Side-chain substitutions in a minibinder directed at an integrase

A protein surface that mixes hydrocarbon with charge poses an awkward chemical problem. A binder must cover the nonpolar groups while leaving nearby charges either paired or exposed to water. The site considered here, on an integrase from Alphaproteobacteria, is such a surface: a largely helical patch where aromatic and aliphatic side chains lie among lysine, arginine and aspartate residues. All structures and changes in binding described below come from computation, not experiment.

The target sequence is: MTRSALPKYVYSDRGYLRFIRRSRGQSVMMKEAFGSAEFWEHYNKLVNGAPSVSSGRRTFENLILSYYKSKKFEKLKPRTKQDYRTYIGHIREIWGEKDPAKIETKHIYGLQQANADKWRRANYLVQVMVVLMNHARLIGFLPRDQSNPAHGIPLLEQAGDGWEPWPDELREEFEQKATPRARLLYELSIGLGQRIGDTRKIRWSDIQDGAWDFNQGKTDKPLWIPLTKRLQDFLSEVPKAGRTVLTNRSGGPASYRSLAGEMRDVKAGLEFDRAQEYVTHGLRKNATIELYLAGCDDEMVKAVTGHSGVEMLKKYGGQVRQRELARRAQSARNSKEQDGTET

The starting binder, a helical protein of 92 residues, is: DDDDDDDDEEQDEAIQNYLTMLLWEIPGGGGFDEEGDELYMFLLELMQEMNRYRRARDDMSPEERRRFFRRFFRRLRRFLRMLRRELRRRRQ

Structure prediction before any mutation:
């Protein structure tokens, strides 16, 4: 048996022939002698006449194969077809068996983030996901009224790698317009550099002598963090409505869902363009930047924020440190030229 | 020695593909499920660590690379334990 003698989907396996068509979940032993009428009749049933239950199987494999037969794909320029086959091929490799109807924006954003070291590739993967999800609605794999889960995912730029620090303009508007509880979560997040899951559990009793003492949930390590003057002053004006600093309307602990929803709702009311791209987790990067601008070294920053790994600190610390040192140096020159010449 | 560069790229790609497949294992989502969202955020951090490694690996010594992976896989194992615990809890 030579490779050129076997029809599509037919493979030799230890002296047997098997029909294998993974896009439809077909794996069938071909018991008929190759080349017999019975063989071709069986082969034709598998290819053409008996779409199994897999003809209704909702998989990315089937979605992709349907897309490749579409007029939209056929009309693409050759270079675009080649690019699409490359990136859709990657999606087929990782998610081929997955149900397109169960995909959410978080999966597509995660796909982008997993490829963010090559930002053009990452953005192209999101683009082909937009195309595939549109096709899924056309062939009935998704409800006709469902929004495309790939729409609205912001494109990465050269420096994009996920949770960016909030820009100053956004912070200023948020501080002016936030609800009391959203503002409180914001101030705790920047002041302590901790995750929302840990921040929402902060109790008033955990704050002693101007410092916060708790176990960090991911590391199970005790953590002790003195409060900044800003955070101390802010907390001094917060009513103690319950055991935790962040409370629900009944005075009990605020739930993660209610806090996340409130942050989203506040950002929805802001004039700042694309405010929803900046999440609460990104405020930890603002805390990191503020510490480096204050002259802290990497070990001091890690002691406050609890960040594992040097790589994120290296990205922001090295650049921020150089900028701060340069600013201090030139400020010293300016002061000497104005004031130092008199002494 | 020089031929090892292609093997390293394939290994790093395989790790990222595995992390991407793990996205489908995380229960809940959309900001309505604290445990699910925390797992999702942890997974994104692991992806970002791999991204930073992949951009920097050509400038790293073999010892620095080994140290990165020891820490990375320790964190990945912790993520997997947390994920398994949460999935079991939701089944009862």
């Amino acid at each position: 048996m030579t490779r050129s003698a076997l029809p599509k989907y037919v493979y030799s396996d230890r002296g047997y022939l098997r029909f294998i068509r993974r896009s439809r979940g077909q794996s069938v032993m071909m018991k008929e002698a190759f080349g017999s009428a019975e063989f071709w009749e069986h082969y034709n049933k598998l290819v053409n006449g008996a779409p199994s239950v897999s003809s209704g199987r909702r998989t990315f494999e089937n979605l992709i194969l349907s897309y490749y037969k579409s007029k939209k794909f056929e009309k693409l320029k050759p270079r675009t077809k080649q690019d699409y086959r490359t990136y859709i091929g990657h999606i087929r490799e990782i998610w081929g068996e997955k149900d397109p109807a169960k995909i959410e924006t978080k999966h597509i954003y995660g796909l982008q983030q997993a490829n963010a070291d090559k930002w053009r590739r990452a953005n192209y993967l999101v683009q082909v996901m937009v195309v595939l999800m549109n096709h899924a609605r056309l062939i009935g794999f998704l409800p006709r009224d469902q929004s495309n889960p790939a729409h609205g995912i912001p494109l990465l730029e050269q420096a994009g790698d996920g949770w960016e620090p909030w820009p100053d303009e956004l912070r200023e508007e948020f501080e002016q317009k936030a609800t009391p509880r959203a503002r409180l979560l914001y101030e705790l997040s920047i002041g302590l550099g901790q995750r929302i899951g840990d921040t929402r559990k902060i109790r008033w009793s955990d704050i002693q002598d101007g410092a916060w003492d708790f176990n960090q949930g991911k590391t199970d390590k005790p953590l002790w963090i003195p409060l900044t003057k800003r955070l101390q002053d802010f907390l001094s004006e917060v009513p103690k409505a319950g055991r935790t600093v962040l409370t629900n309307r009944s005075g009990g602990p605020a739930s993660y869902r209610s806090l996340a929803g409130e942050m989203r709702d506040v950002k929805a009311g802001l004039e700042f363009d694309r405010a929803q791209e900046y999440v609460t987790h990104g405020l930890r990067k603002n805390a990191t930047i503020e510490l480096y601008l204050a002259g802290c070294d990497d070990e001091m920053v890690k002691a406050v924020t609890g960040h594992s790994g040097v790589e994120m600190l290296k990205k922001y610390g090295g650049q921020v440190r150089q900028r701060e040192l340069a600013r201090r140096a030139q400020s010293a020159r300016n002061s000497k030229e104005q004031d130092g010449t008199e002494t | 020695d020089d031929d090892d560069d292609d093997d390293d790229e394939e290994q790093d790609e395989a790790i990222q593909n595995y992390l991407t497949m793990l996205l489908w294992e995380i229960p809940g989502g959309g900001g309505f499920d604290e445990e699910g969202d925390e797992l999702y955020m942890f997974l994104l951090e692991l992806m970002q660590e791999m991204n930073r490694y992949r951009r920097a690996r050509d400038d790293m010594s073999p010892e620095e690379r080994r140290r990165f992976f020891r820490r990375f896989f320790r964190r990945l194992r912790r993520f997997l334990r947390m994920l398994r615990r949460e999935l079991r809890r939701r089944r009862q």

Each variant is made from and compared with the parent sequence, meaning the best design up to that point.

The first variant combines Glu9→Tyr and Gln16→Glu in the binder's first helix. Glu9 forms a salt bridge with target Lys118, while Gln16 rests against target Ala114 and hydrogen-bonds to its backbone. With both substitutions in place, the binder is predicted to fall far short of the parent sequence. No reliable binding arrangement emerges. Tyrosine cannot form the salt bridge, and glutamate lacks the amide NH₂ that can donate a hydrogen bond to a backbone carbonyl. Either loss could be responsible.

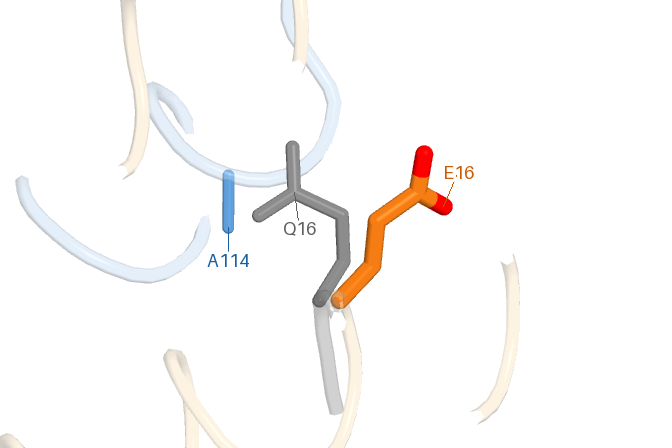
Gln16→Glu near target Ala114, overlaid on the parent's pose, with the old side chain in gray, the new one in orange and target residues in blue. Dashes in these pictures mark polar contacts in a single prediction; only those that persist from model to model count as bonds in the text.

Glu34→Val changes a residue in the binder's second helix that has no lasting contact with the target. The substitution is likely a wash for predicted binding. The binder shifts on the site, but valine finds no partner either, which suggests that the charge at this position contributes little.

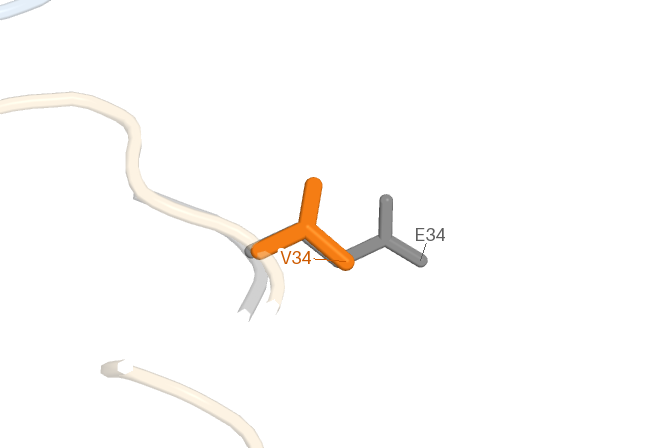
Glu34→Val, with no target residue near enough to be drawn.

Glu34→Met puts a longer, more flexible side chain in place of the same unengaged glutamate. In the model, this variant seems to bind about as strongly as the parent sequence. The pose again moves without bringing the residue into steady contact. Nonpolar surface probably earns nothing when there is no target surface for it to cover.

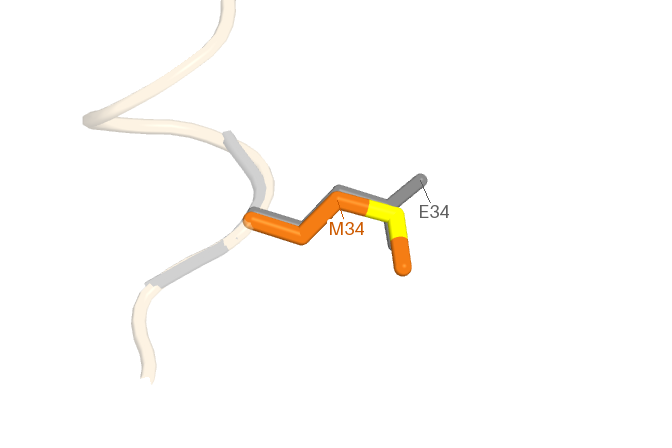
Glu34→Met, with no target residue within drawing range.

Tyr40→Thr and Phe42→Gln are made together in the second helix. Tyr40 lies against target Lys106 and hydrogen-bonds to its backbone, whereas Phe42 has no regular partner on the target. So substituted, the binder is predicted to underperform the parent sequence. Thr40 still touches Lys106, but the hydrogen bond is gone, and Gln42 stays out of contact. As the binder moves, its Thr20 parts from target Trp95 and Leu111, and its Asn51 from target Asp117. Threonine is probably too short to place its hydroxyl where tyrosine does, although losing Phe42 could also disturb the binder's own fold.

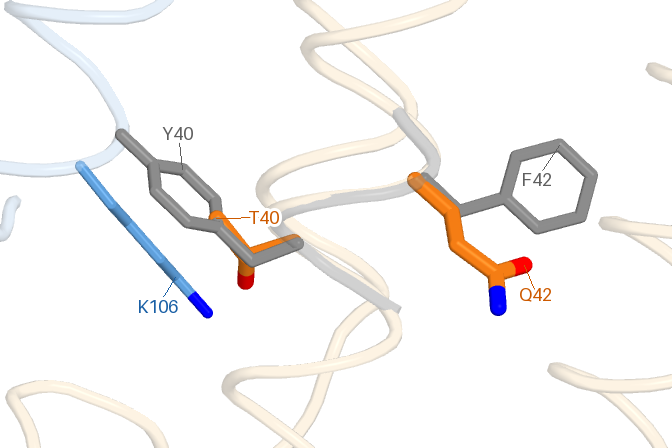
Tyr40→Thr and Phe42→Gln, shown with target Lys106.

Asn51→Trp replaces a second-helix residue that hydrogen-bonds to the backbone of target Gln113 and sits against target Asp117. The prediction marks this as a likely major setback. The variant has no dependable docked structure. A bulky indole is unlikely to reproduce the hydrogen-bond geometry of a small amide, and it may not fit so close to the target's main chain.

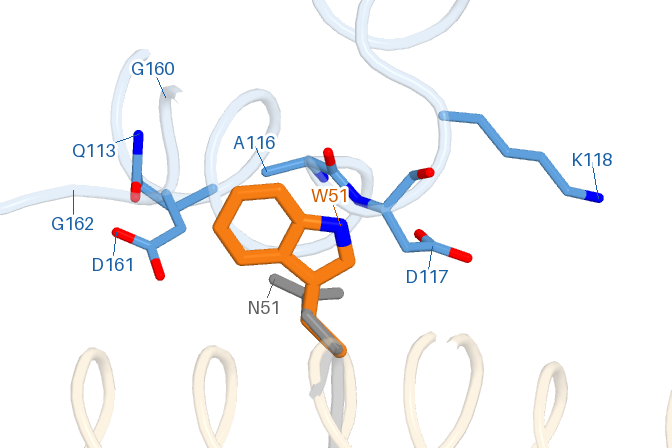
Asn51→Trp overlaid on the parent's pose, near target Gln113, Ala116, Asp117 and Lys118.

Met21→Leu alters a first-helix residue that leans on target Ile94. It seems from the calculation that this variant binds more strongly than the parent sequence. The binder settles into a different position, in which Leu21 only grazes target Ile94, Trp95 and Lys98, so direct contact does not explain the gain. Leucine is shorter and less flexible than methionine and suits a helix well, and it may let neighboring residues seat better. The Leu21 variant becomes the parent sequence.

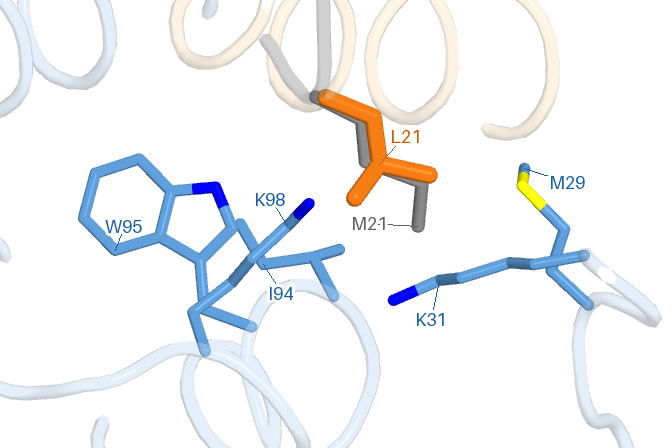
Met21→Leu beside target Ile94, Trp95 and Lys98.

Thr20→Trp enlarges the adjacent binder residue, which in the starting complex nestles against target Ile94, Trp95 and Leu111. With Trp20 in place, the binder is predicted to perform far worse than the parent sequence. It cannot be placed on the target with any confidence. A nonpolar environment might seem to invite tryptophan, but threonine probably fills most of the available space already, so that a double ring would hold the two proteins apart.

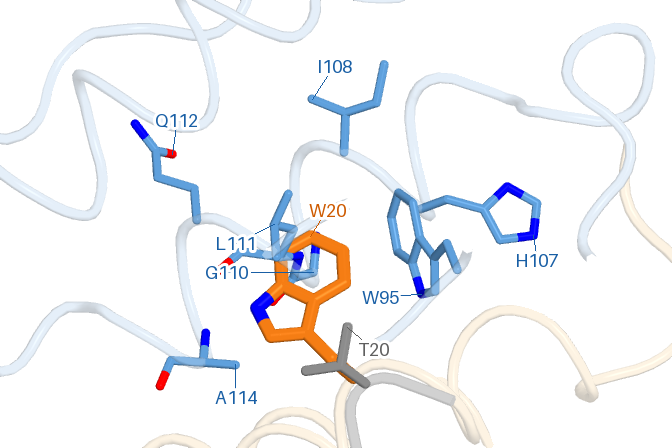
Thr20→Trp overlaid on the parent's pose, among target Trp95, His107, Gly110, Leu111 and Ala114.

The next variant pairs Leu21→Ile with Pro27→Asn. Leu21 brushes target Ile94, Trp95 and Lys98, and Pro27, in the loop after the first helix, lightly touches target Lys106. The pair is likely a large step backward in predicted binding. In the altered pose, Ile21 meets target Ile94 and Asn27 meets target His107. Binder Phe32 gains contact with target Glu104 and Lys106, and binder Asp37 forms a salt bridge with that lysine. However, the backbone hydrogen bonds from binder Ile26 and Gly28 to Lys106 disappear. Proline may hold the loop in the shape those bonds require, though isoleucine's branching near the helix backbone could also be at fault. New contacts need not repay the loss of old ones.

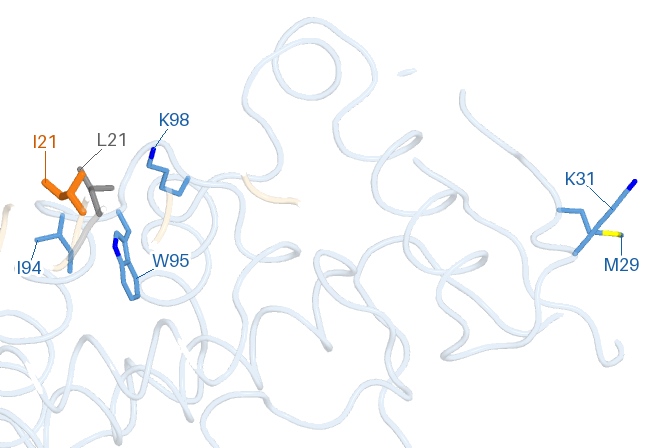
Leu21→Ile beside target Ile94, Trp95 and Lys98.

Tyr18→Phe and Trp24→Phe each trim an aromatic residue of the first helix. Tyr18 makes no persistent contact, while Trp24 is surrounded by target Phe60, Trp95, Lys98, Lys102, Ile103 and His107. This variant appears, as modelled, to bind much less strongly than the parent sequence. Phe18 remains unengaged, and Phe24 no longer reaches Phe60 or Lys102. The binder shifts, and the backbone of its Leu23 gains a hydrogen bond to target His107. The likeliest explanation is that a single ring underfills the space occupied by the indole, although an effect of Phe18 cannot be excluded.

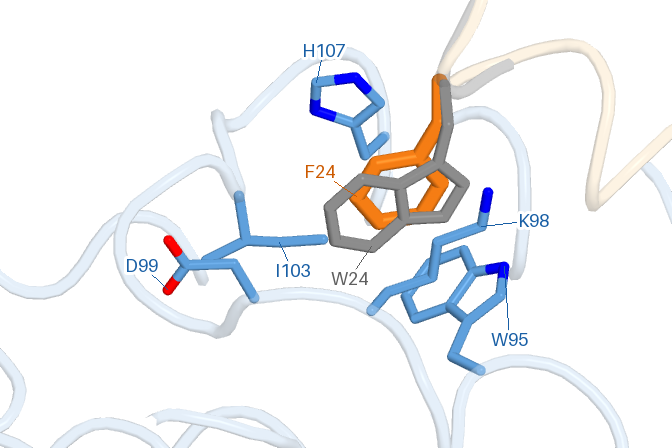
Trp24→Phe among target Trp95, Lys98, Asp99, Ile103 and His107.

Asp58→Tyr changes a residue late in the second helix that has no stable contact with the target. Carrying Tyr58, the binder is predicted to match the parent sequence. The ring reaches target Trp163 and His281, but the pose changes and the backbone of binder Ile26 loses its hydrogen bond to target Lys106. A gain at the periphery may be offset by this loss at the loop.

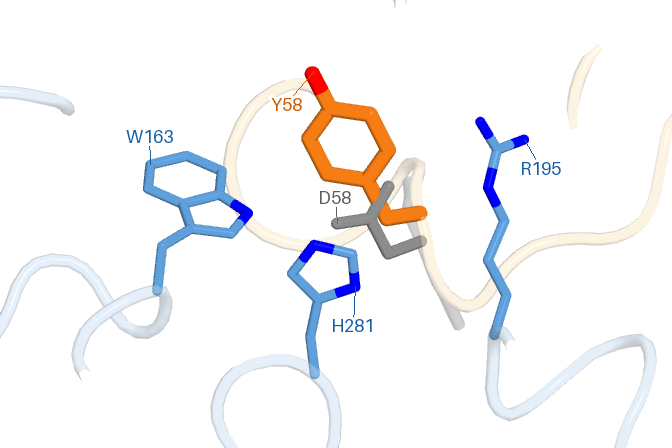
Asp58→Tyr near target Trp163, Arg195 and His281.

Glu10→Tyr replaces a first-helix residue that does not consistently touch the target. The substitution is likely neutral, according to the prediction. Despite some movement of the binder, tyrosine remains equally uninvolved. The position presumably stays exposed to water, even though the neighboring Glu9 takes part in the interface.

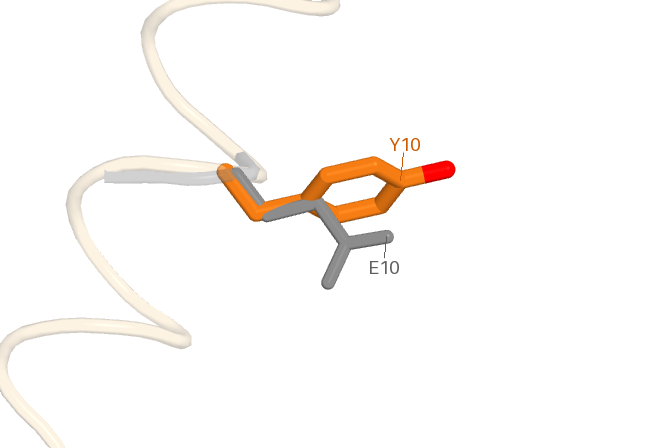
Glu10→Tyr, with no target residue close enough to appear.

Leu21→Ser is next combined with Trp24→Phe. The leucine skims target Ile94, Trp95 and Lys98, and the tryptophan fills the hollow lined by target Phe60, Trp95 and their neighbors. The variant seems to have a far lower predicted affinity than the parent sequence. Ser21 only just reaches Ile94 and Trp95, while Phe24 keeps the tryptophan's partners except Phe60. In the shifted complex, the backbone of binder Thr20 hydrogen-bonds to target Trp95 and binder Glu25 pairs with target Lys98, but the bond from binder Ile26 to target Lys106 is lost. Both Phe24 variants thus lose Phe60 and fare poorly. This points to a need for the larger ring, though serine may also weaken the helix.

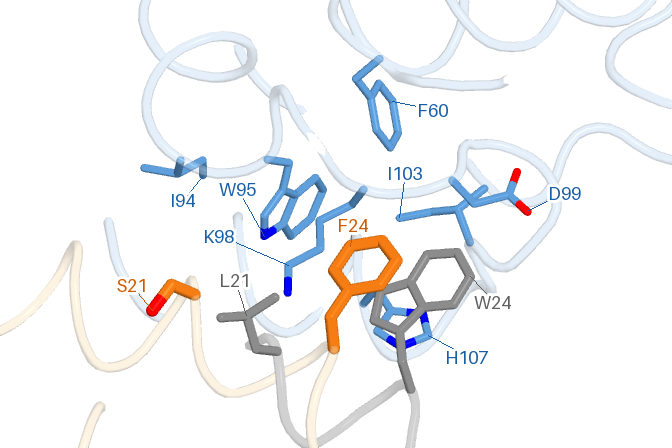
Trp24→Phe and Leu21→Ser, with target Phe60, Ile94, Trp95, Lys98, Ile103 and His107.

Asn17→Trp enlarges a first-helix residue that lies against target Ile94. With this substitution, the binder is expected to underperform the parent sequence. Trp17 keeps the Ile94 contact and extends to target His90, and binder Gln48 gains a hydrogen bond to target Gln113. These additions do not account for the decline. The pose does shift, so the large ring may be nudging the helix into a poorer fit.

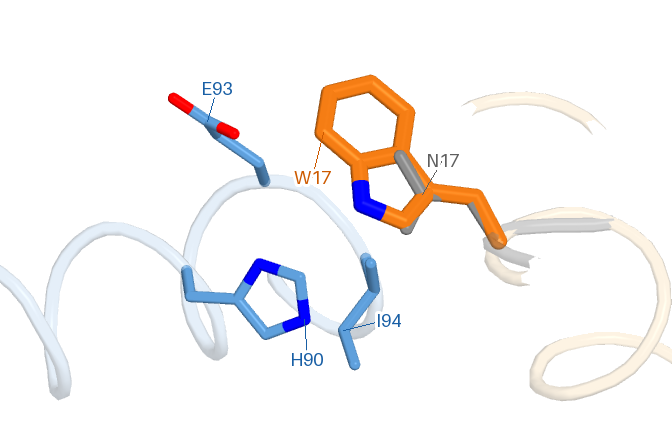
Asn17→Trp beside target His90, Glu93 and Ile94.

Pro62→Arg falls in the binder's third helix, where the proline has no sustained contact with the target. It likely makes little difference to predicted binding. The pose moves, but arginine acquires no steady partner, so the position probably lies outside the working interface.

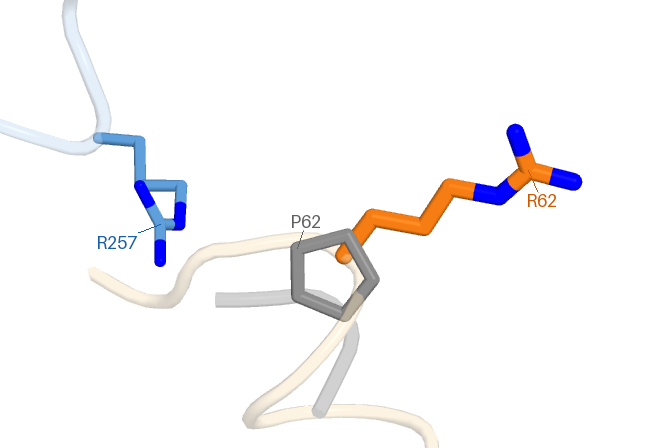
Pro62→Arg, shown with target Arg257.

Leu23→Ile and Asp58→Arg are introduced together. Leu23, in the first helix, lies over target His107 and Gly110, while Asp58 has no fixed partner. It seems that this variant binds more strongly than the parent sequence in the model. Ile23 retains both contacts and adds target Lys106, whereas Arg58 makes no steady contact. Isoleucine's branch may suit the shallow surface around the glycine better. Arginine could instead help by making an acidic binder less negative, and neither substitution is tested alone. Both join Leu21 in the new parent sequence.

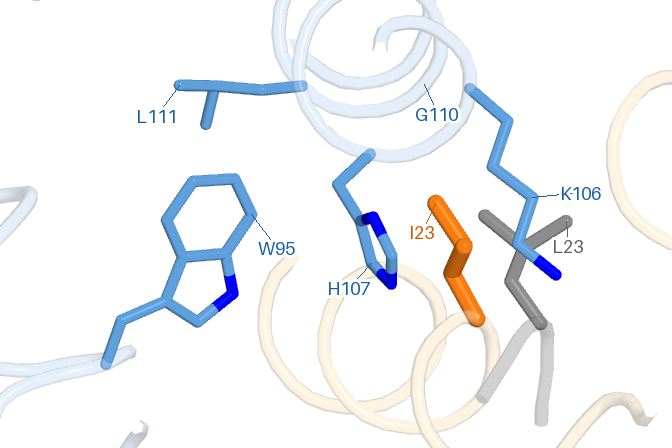
Leu23→Ile beside target Trp95, Lys106, His107, Gly110 and Leu111.

Ile23→Gln and Asn51→His alter the first and second helices at once. Ile23 covers target Lys106, His107 and Gly110, and Asn51 touches target Asp117 while hydrogen-bonding to the backbone of target Gln113. With both in place, the binder is predicted to trail the parent sequence by a wide margin. No trustworthy complex is obtained. Glutamine would bring a polar amide into a spot that hydrocarbon fills well, and histidine, like tryptophan earlier, may be unable to mimic asparagine at position 51. Either or both could explain the result.

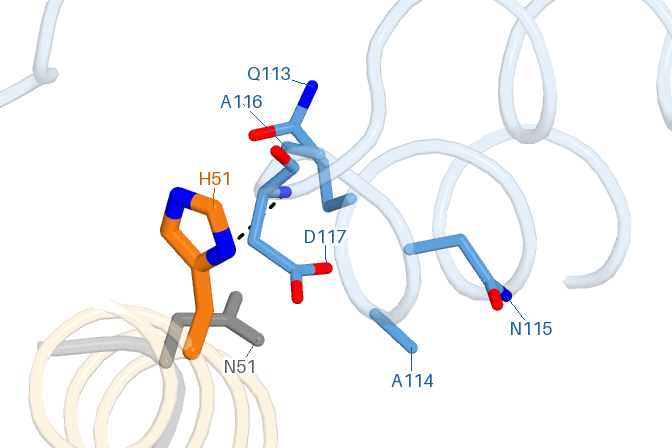
Asn51→His near target Gln113, Ala114, Asn115, Ala116 and Asp117.

The best design therefore carries Met21→Leu, Leu23→Ile and Asp58→Arg. It is predicted to bind far better than the starting binder, and its interface is modelled with confidence.

Its sequence is: DDDDDDDDEEQDEAIQNYLTLLIWEIPGGGGFDEEGDELYMFLLELMQEMNRYRRARRDMSPEERRRFFRRFFRRLRRFLRMLRRELRRRRQ

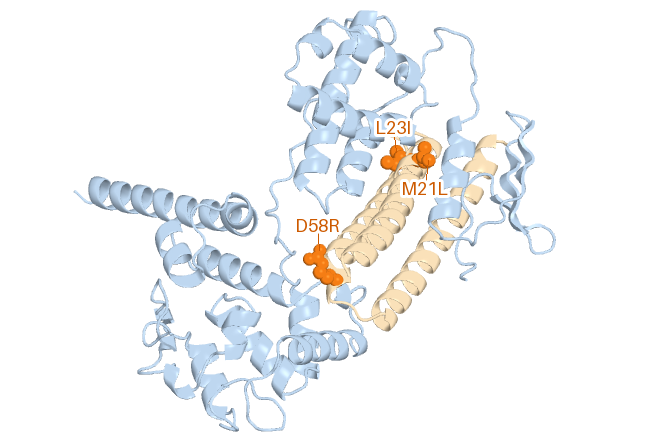
The final complex, with the target in pale blue, the binder in pale orange and the side chains that differ from the start as orange spheres.

The predictions favor a binder that fits the target's nonpolar patch closely, with each side chain sized to its place. Binder position 24 appears to need tryptophan, which reaches target Phe60 between Trp95, Ile103 and His107. A small residue such as threonine suits position 20, against target Trp95 and Leu111. Leucine is preferred at position 21, and a branched aliphatic residue at position 23, where the best design has isoleucine. Binder Leu44 and Met47 extend the packing along target Tyr109, Gly110, Gln113 and Ala114, although neither is varied here.

Around this patch, the predictions favor keeping the polar contacts. Tyr40 and the backbone of the Pro27 loop hold target Lys106, while the amides of Gln16 and Asn51 bond to the target backbone at Ala114 and Gln113. In the final model, the amide of binder Asn17 also bonds to target His90. Binder Glu9, Glu13 and Arg54 pair with target Lys118, Arg121 and Asp117, respectively. Several of these roles are inferred only from the structure or from paired substitutions. The clearest thing to avoid is tryptophan at binder positions 17, 20 and 51. Shrinking Trp24, shortening Tyr40, replacing Pro27 or making position 23 polar also looks risky, while the single substitutions tried at positions 10, 34, 58 and 62 bring no predicted gain.